Engineer: The target is a YbjN domain-containing protein from Oxalobacteraceae, possibly a single domain of it: MDANLFTQSETNGLQMRDVSLFDDGSGGSCTLHVQTSPFQAQVVFFFDDPSLSAFVEQLKGLENTLEGQARLGNTYEDPYIRFVGNGMGHVIVDGVLQVSGDHMQRLEFEFRTDQTALGPFIQGLLEVAESNKL

The starting binder is a nanobody, numbered sequentially along the chain: DVQLVESGGGVVQPGGSLRLSCVASGYSGIFAIMGWYRQAPGKEREKVAHITDRGYTSYADSAKGRFTISRDESKNTVYLQMNSLRPEDTAAYYCRAVTQIGAIEYWGQGTLVTVSS

The two are predicted to dock like this:
């Protein structure tokens, strides 16, 4: 199951691939690819806050009202992705990717898109959220 | 070079048990996800179960209650305990491992499980 956010510039974008929810309801994982010129990163992204369904509802609210935000990340750790509307149709996508170990790697990113990019992304996420309700 | 080697497949009667093992070598880190997939003749490869480096699990509906995935302390070996086996569990079982950085996916060569009445 994949969810793709493509910008009109095609130099920036975000992709969630292989989205999977943990059976105990504590969160999920995906392969996250972020392209934000001049950088790109691909990592396994774990998320536990909020639920994927709640994140999708936040995205739908943002798409409908053009205001507010949607965030998917972790309660006590830095990795997250966030969508912030300005009320006028622009959406800022930002986040932090981080891998810890002997040597920490961290990417902070930000790019702009608009609400028209949200629909396809939301649609990709709905299948995962709907199957989790069963 | 990363290699995943499965073992533990075989032929069992319905109701029997098998334990699959997969040992990863050639990777200095810990895989973010390891798991098991299977492919029956004429069918698409499907997830059976996976486990993260923090121990969170996700099972296919067909596996819940009968199969248990686990990972050793080194986190380079993953197991699948299969109980109450049924003829429809007959498939080639493949190990999958995914790196944290790059999300690079590796597959084993597979081990055959046959459940025959």
């Amino acid at each position: 199951m994949d969810a793709n956010l493509f910008t009109q510039s095609e130099t920036n974008g975000l992709q969630m691939r292989d989205v999977s929810l943990f059976d105990d309801g504590s969160g999920g994982s995906c392969t996250l690819h972020v392209q934000t010129s001049p950088f790109q990163a691909q990592v396994v992204f774990f998320f536990d806050d909020p639920s994927l369904s709640a994140f999708v509802e936040q995205l739908k609210g943002l798409e409908n009202t053009l205001e507010g935000q949607a965030r998917l990340g972790n309660t006590y750790e830095d990795p997250y992705i966030r969508f912030v509307g300005n009320g006028m149709g622009h959406v800022i996508v930002d986040g932090v990717l981080q891998v810890s170990g002997d040597h920490m790697q961290r990417l902070e990113f930000e790019f702009r898109t608009d609400q028209t990019a949200l629909g396809p992304f939301i649609q990709g996420l709905l299948e995962v959220a709907e199957s989790n309700k069963l | 070079d990363v290699q995943l080697v499965e073992s533990g497949g075989g032929v069992v009667q319905p109701g029997g048990s098998l334990r699959l093992s997969c040992v990863a070598s050639g990777y200095s880190g810990i895989f973010a996800i390891m798991g098991w997939y299977r492919q029956a003749p004429g069918k698409e490869r499907e997830k059976v179960a996976h486990i993260t480096d923090r121990g969170y699990t996700s099972y296919a509906d067909s596996a819940k209650g009968r199969f248990t995935i686990s990972r050793d302390e080194s986190k380079n070996t993953v197991y699948l305990q299969m109980n109450s086996l049924r003829p429809e569990d007959t498939a080639a079982y493949y190990c999958r491992a995914v790196t944290q950085i790059g999300a690079i996916e590796y597959w084993g060569q597979g081990t055959l499980v046959t459940v025959s009445s």

Analyst: Every structure and binding effect here is computed, and none is measured.

Engineer: The first design changes the binder's Y to W at position 56, S to L at 58, Y to F at 59 and I to V at 101. Should it bind worse than the start, our baseline?

Analyst: Yes, it is predicted to bind far worse. In the baseline's CDR2 loop, Y56 rests against the target's F22 and S26, S58 hydrogen-bonds to S20 and the L21 backbone, and the Y59 backbone bonds to D23. In CDR3, I101 touches the target's V99. The variant has no reliable bound position, so the cause is unclear, though leucine cannot replace the hydrogen bonds of a serine hydroxyl.

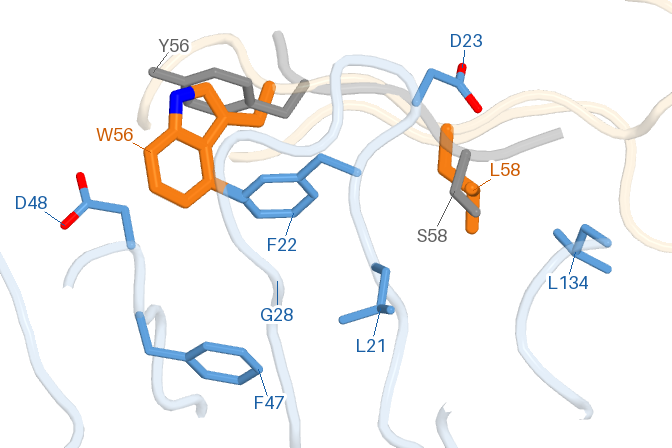
Y to W at 56 and S to L at 58, with old side chains in gray, new ones in orange and target residues, including L21, F22 and D23, in blue. These views use one predicted model apiece and draw its polar contacts as dashes; a bond that most other predictions lack is treated as absent in the text.

Engineer: How does T to Y at position 57 stack up against the baseline?

Analyst: Ahead of it in predicted binding. This CDR2 residue keeps its backbone hydrogen bond to the backbone of the target's D23, and the tyrosine now also lies against D23. The larger side chain probably adds contact surface without disturbing the backbone pairing. This becomes the baseline.

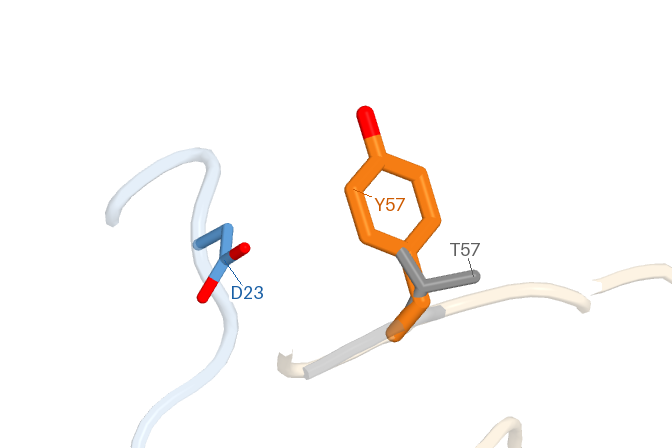
T to Y at 57, beside the target's D23.

Engineer: Does combining I to V at position 33, R to L at 54, Y to I at 56 and S to A at 58 weaken binding?

Analyst: Yes, the prediction is much weaker. In the baseline, I33 in CDR1 touches the target's V44, and R54 in CDR2 forms a salt bridge with its E77. The mutations remove that positive charge, the ring against the target's F22 and the hydroxyl that bonds to its L21 backbone. Any of these could matter, but no dependable complex emerges to separate them.

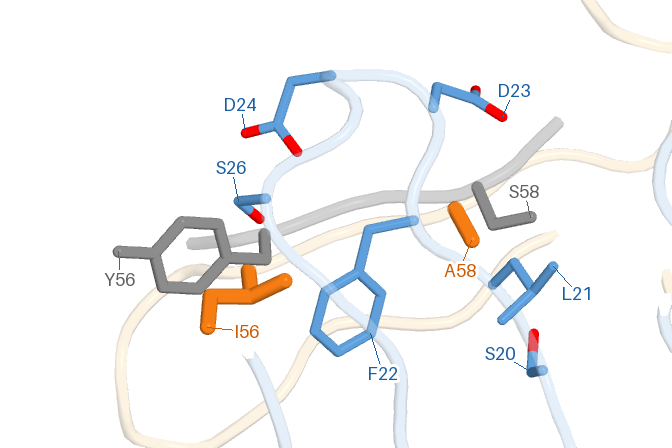
Y to I at 56 and S to A at 58, with the target's S20 through D24 and S26.

Engineer: Take I to L at position 33, T to G at 52, T to S at 99 and A to L at 103. Is that harmful or helpful to the complex?

Analyst: Very harmful, by the prediction, and the binder's placement becomes uncertain. In the baseline, T52 in CDR2 sits against the target's F22 and F46, while A103 in CDR3 fits against its T31, Q42 and V43. The binder's I33 touches the target's V44, and T99 only grazes it. Glycine may leave a gap beside the aromatic rings and leucine may crowd position 103, but neither is tested alone.

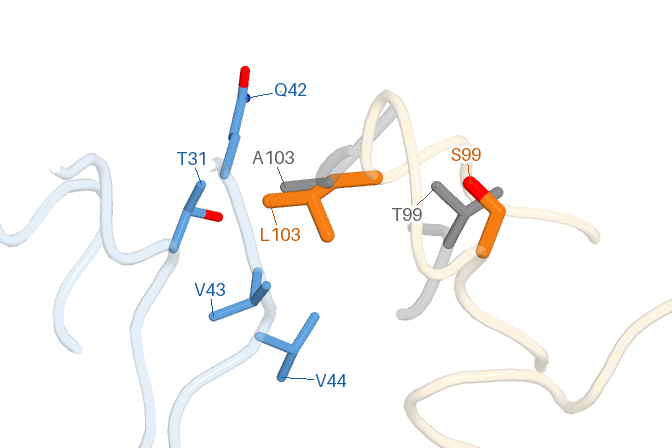
A to L at 103 and T to S at 99, with the target's T31, Q42, V43 and V44.

Engineer: Up, down or flat: binding after T to M at position 52 and S to F at 58?

Analyst: Sharply down in the prediction, with no trustworthy docking. Both mutations put a larger, nonpolar side chain in place of a small hydroxyl-bearing one. Methionine may not fit where T52 meets the target's F22 and F46, and phenylalanine cannot make the side-chain bond to its L21 backbone. Either could be responsible.

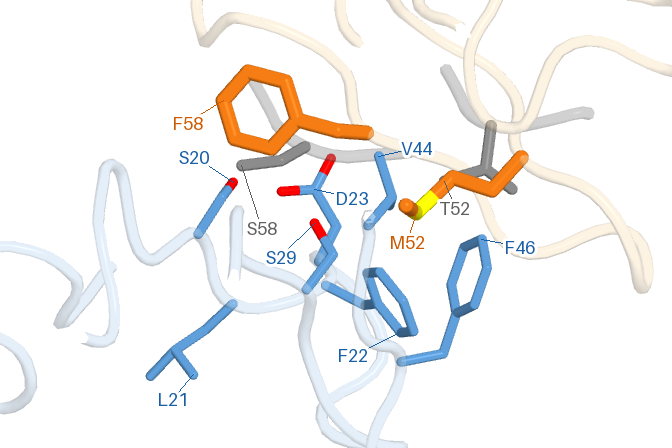
T to M at 52 and S to F at 58, near the target's S20, L21, F22 and F46.

Engineer: We are deciding what to keep, so should I to F at position 33, S to V at 58, G to L at 102 and A to F at 103 bind worse than the baseline?

Analyst: Yes, far worse is the expectation. The baseline's G102 hydrogen-bonds through its backbone to the target's Q42, and A103 sits close against the same strand. Enlarging both could push CDR3 away. But the design also adds bulk by the target's V44 and removes the hydroxyl at binder position 58, and it yields no convincing complex that would show which matters.

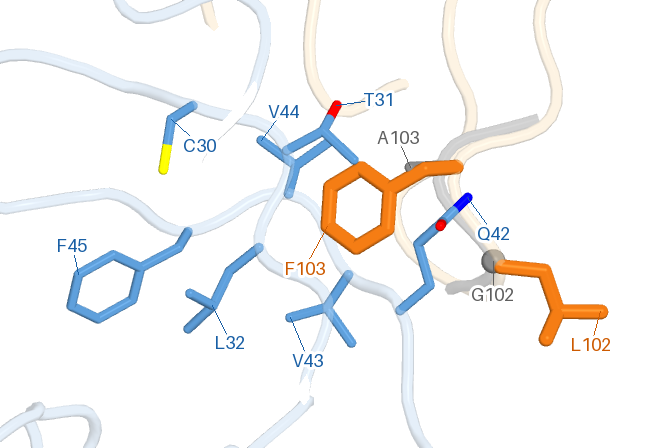
A to F at 103 and G to L at 102, with the variant laid onto the earlier design's pose beside the target's T31, Q42, V43 and V44.

Engineer: How does a design with D to N at position 53, R to P at 54, I to V at 101 and A to Y at 103 compare?

Analyst: It falls far behind in predicted binding, again without a reliable placement. The binder's D53 only brushes the target's F46. Proline gives up the salt bridge to E77 and restricts the CDR2 backbone, valine offers less surface to the target's V99, and tyrosine puts a large ring where alanine fits. These are plausible costs, but their shares are unknown.

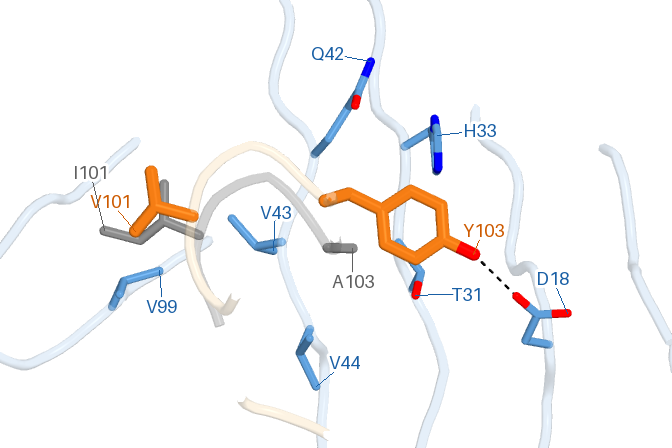
A to Y at 103 and I to V at 101, with target residues including T31, Q42, V43 and V99.

Engineer: Do Y to R at position 56 and I to L at 101 weaken binding?

Analyst: No, they are predicted to strengthen it. R56 still lies against the target's F22, as arginine's long chain and flat tip allow, and it hydrogen-bonds to the S26 backbone where tyrosine simply touched that residue. L101 keeps the contact with the target's V99 and also reaches Q105, perhaps because leucine branches farther from the backbone. The binder's V98 also settles against the target's V44. Both mutations join the baseline and share the credit.

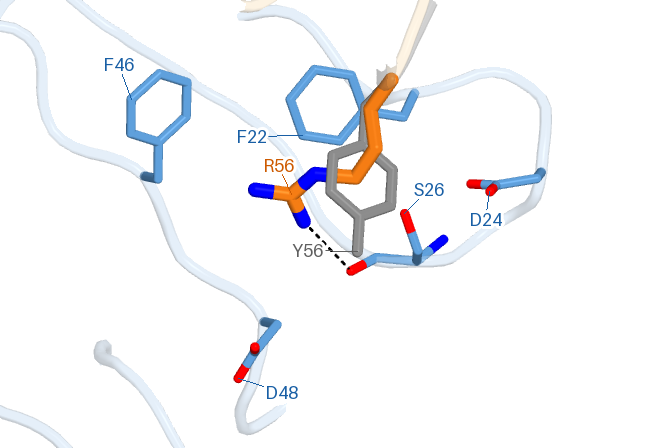
Y to R at 56, with the target's F22, D24, S26, F46 and D48.

Engineer: Is it harmful or helpful to make H to M at position 50, S to N at 58, Y to L at 59 and T to I at 99?

Analyst: Helpful, according to the prediction. M50 in CDR2 trades histidine's hydrogen bond to the target's S20 for packing against S20 and F22, which suits a flexible, nonpolar side chain. N58 lets go of S20, keeps the bond to the L21 backbone and adds one to D23, so it retains the hydrogen bonding that leucine, alanine, phenylalanine and valine cannot offer.

L59 preserves the backbone bond to D23, and the binder's I99 still only grazes the target's V44. Elsewhere, the binder's Q100 gains packing on V44 and R56 loses its bond to S26. No single mutation can claim the gain, and all four go into the baseline.

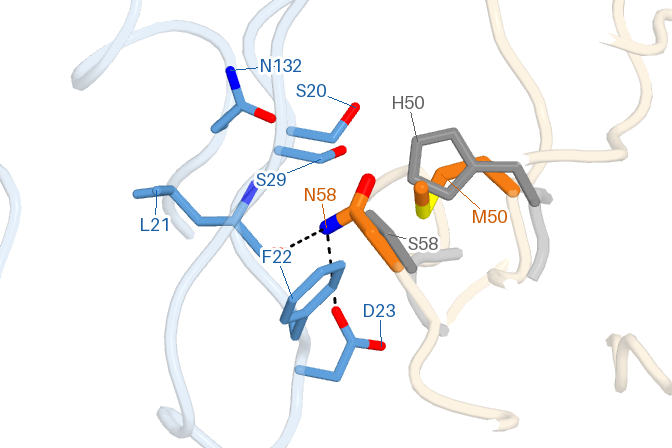
S to N at 58 and H to M at 50, with target residues including S20, L21, F22 and D23.

Engineer: Up, down or flat after G to F at position 102 alone?

Analyst: Predicted binding goes down, so the glycine stays. The backbone bonds to the target's Q42 survive, but the ring gains no contact, and the neighboring L101 loses the target's V99 and Q105. A bulky side chain here probably shifts the loop enough to spoil the packing next door.

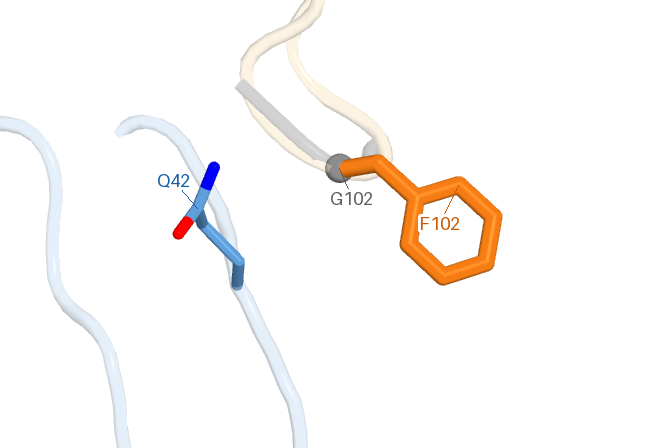
G to F at 102, beside the target's Q42.

Engineer: Should a design with D to F at position 53, R to F at 56, R to N at 96 and A to V at 103 bind worse than the baseline?

Analyst: Yes, it is expected to bind worse, despite some added packing. F53 now meets the target's F46, F56 touches S26 as well as F22, and V103 adds V44 to alanine's contacts. However, N96 loses the salt bridge that R96 in CDR3 makes with the target's D18, and M50 slips off S20. The binder's E105 also no longer sits near the like-charged D18, which should be a relief. The lost salt bridge may outweigh these gains, though no design isolates it.

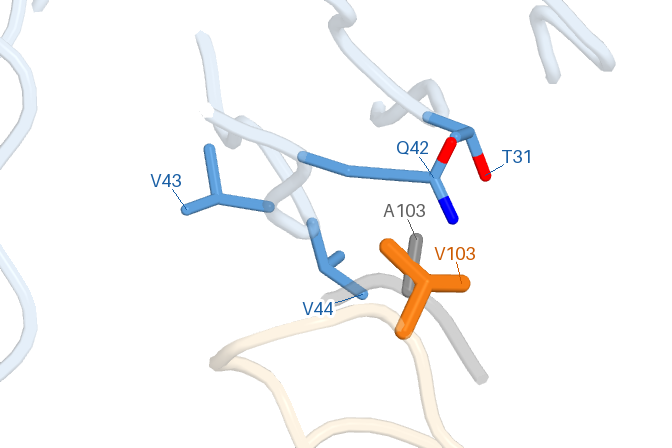
A to V at 103, with the target's T31, Q42, V43 and V44.

Engineer: How does returning L to Y at position 59 stack up?

Analyst: Roughly level in predicted binding, so the baseline keeps leucine. Either residue bonds to the target's D23 through its backbone, which probably explains the tolerance. M50 loses its contact with the target's S20 at no evident cost.

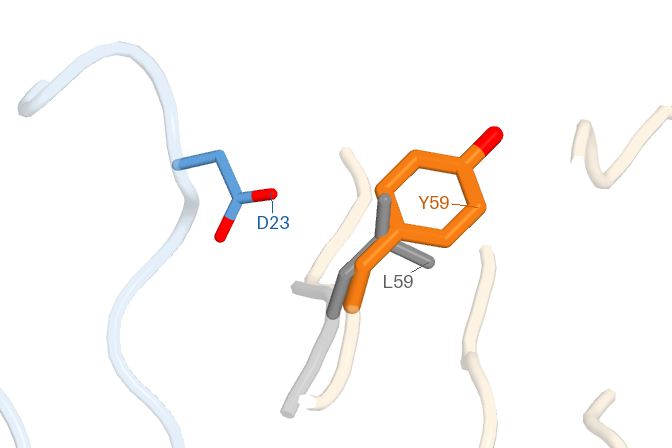
L to Y at 59, beside the target's D23.

Engineer: Does returning R to Y at position 56 weaken binding?

Analyst: No, predicted binding looks unaffected, and arginine stays. Tyrosine covers the target's F22 as arginine does, and also touches S26. The positive charge seems unnecessary here. That hints that L101 drove the earlier gain from the pair, although the surrounding residues have since changed.

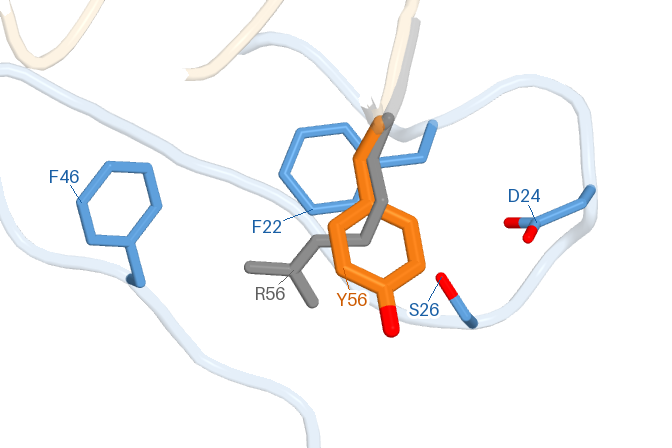
R to Y at 56, with the target's F22, D24, S26 and F46.

Engineer: Is R to Y at position 56 harmful or helpful when joined by Y to K at 57, Q to D at 100 and L to I at 101?

Analyst: The set is predicted to be very harmful. In the baseline, Q100 hydrogen-bonds to the backbone of the target's V44 through both its own backbone and its side chain, and lies against V44 and V99. The shorter, charged D100 loses those bonds and only skims this largely nonpolar patch. K57 keeps the backbone bond to the target's D23 but loses the packing there.

Y56 touches the target's F22 and D24, and I101 keeps leucine's contacts. Farther off, the binder's A32 leaves the target's F46, and M50 leaves S20 and F22. Since Y56 alone is neutral, I suspect position 100 most, with 57 contributing.

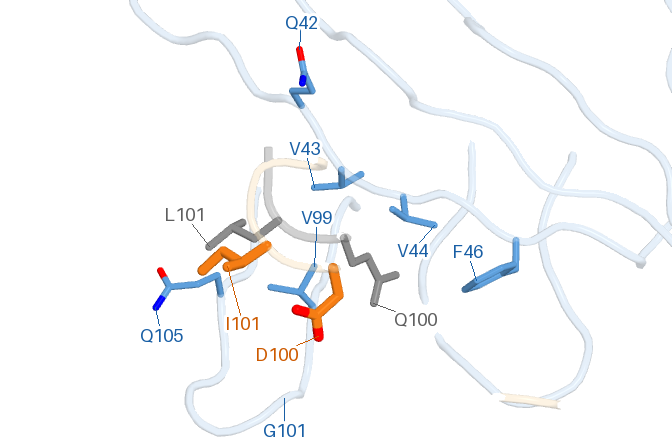
Q to D at 100 and L to I at 101, with target residues including V43, V44, V99 and Q105.

Engineer: Up, down or flat with A to G at position 32, M to V at 50, R to V at 56 and G to T at 102?

Analyst: Far down in the prediction. A32 in CDR1 nestles against the target's V44 and F46, whereas glycine hardly reaches F46. V50 loses the target's F22 and only brushes S20, although V56 still touches F22. T102 keeps a bond to the target's Q42 but loses the backbone pairing, and Q100 loses its packing and its side-chain bond to V44. New contacts of N58 with the target's S20 and R96 with D18 do not compensate. Both loops' main contact patches seem to loosen, with no single mutation clearly to blame.

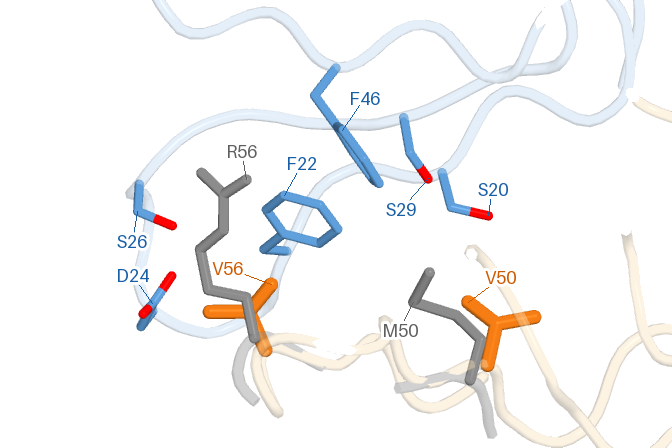
R to V at 56 and M to V at 50, with target residues including S20, F22, S26 and F46.

Engineer: Which design is best overall?

Analyst: The current baseline, which carries M50, R56, Y57, N58, L59, I99 and L101. Its interface is modelled with confidence, and it is predicted to bind far better than the start: DVQLVESGGGVVQPGGSLRLSCVASGYSGIFAIMGWYRQAPGKEREKVAMITDRGRYNLADSAKGRFTISRDESKNTVYLQMNSLRPEDTAAYYCRAVIQLGAIEYWGQGTLVTVSS

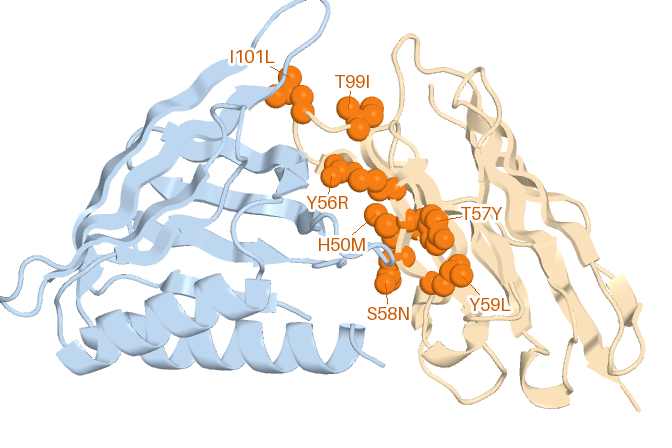
The whole final complex, with the target in pale blue, the binder in pale orange and side chains that differ from the start as orange spheres.

Engineer: What does this target want from a binder?

Analyst: The predictions favor backbone pairing in two places, supported by close packing. Along the target's S20 to D23, binder positions 57 and 59 supply backbone bonds, and tyrosine at 57 adds useful surface. A small polar residue suits 58, while M50, T52 and either arginine or tyrosine at 56 surround the target's F22.

Along the target's Q42 to F46, they favor Q100 for its reach and hydrogen bonding, glycine at 102 and a small residue at 103. The binder's A32, I33 and V98 cover the target's V44, and L101 reaches its V99 and Q105. The best design also keeps K47 bonded to the target's S20, and R54 and R96 paired with its E77 and D18.

The clearest thing to avoid is a bulky ring at 102. Nonpolar residues at 58, large ones at 103, aspartate at 100, shrinking 32 or 50, and removing either salt bridge are also disfavored, though that evidence comes only from designs with several mutations at once.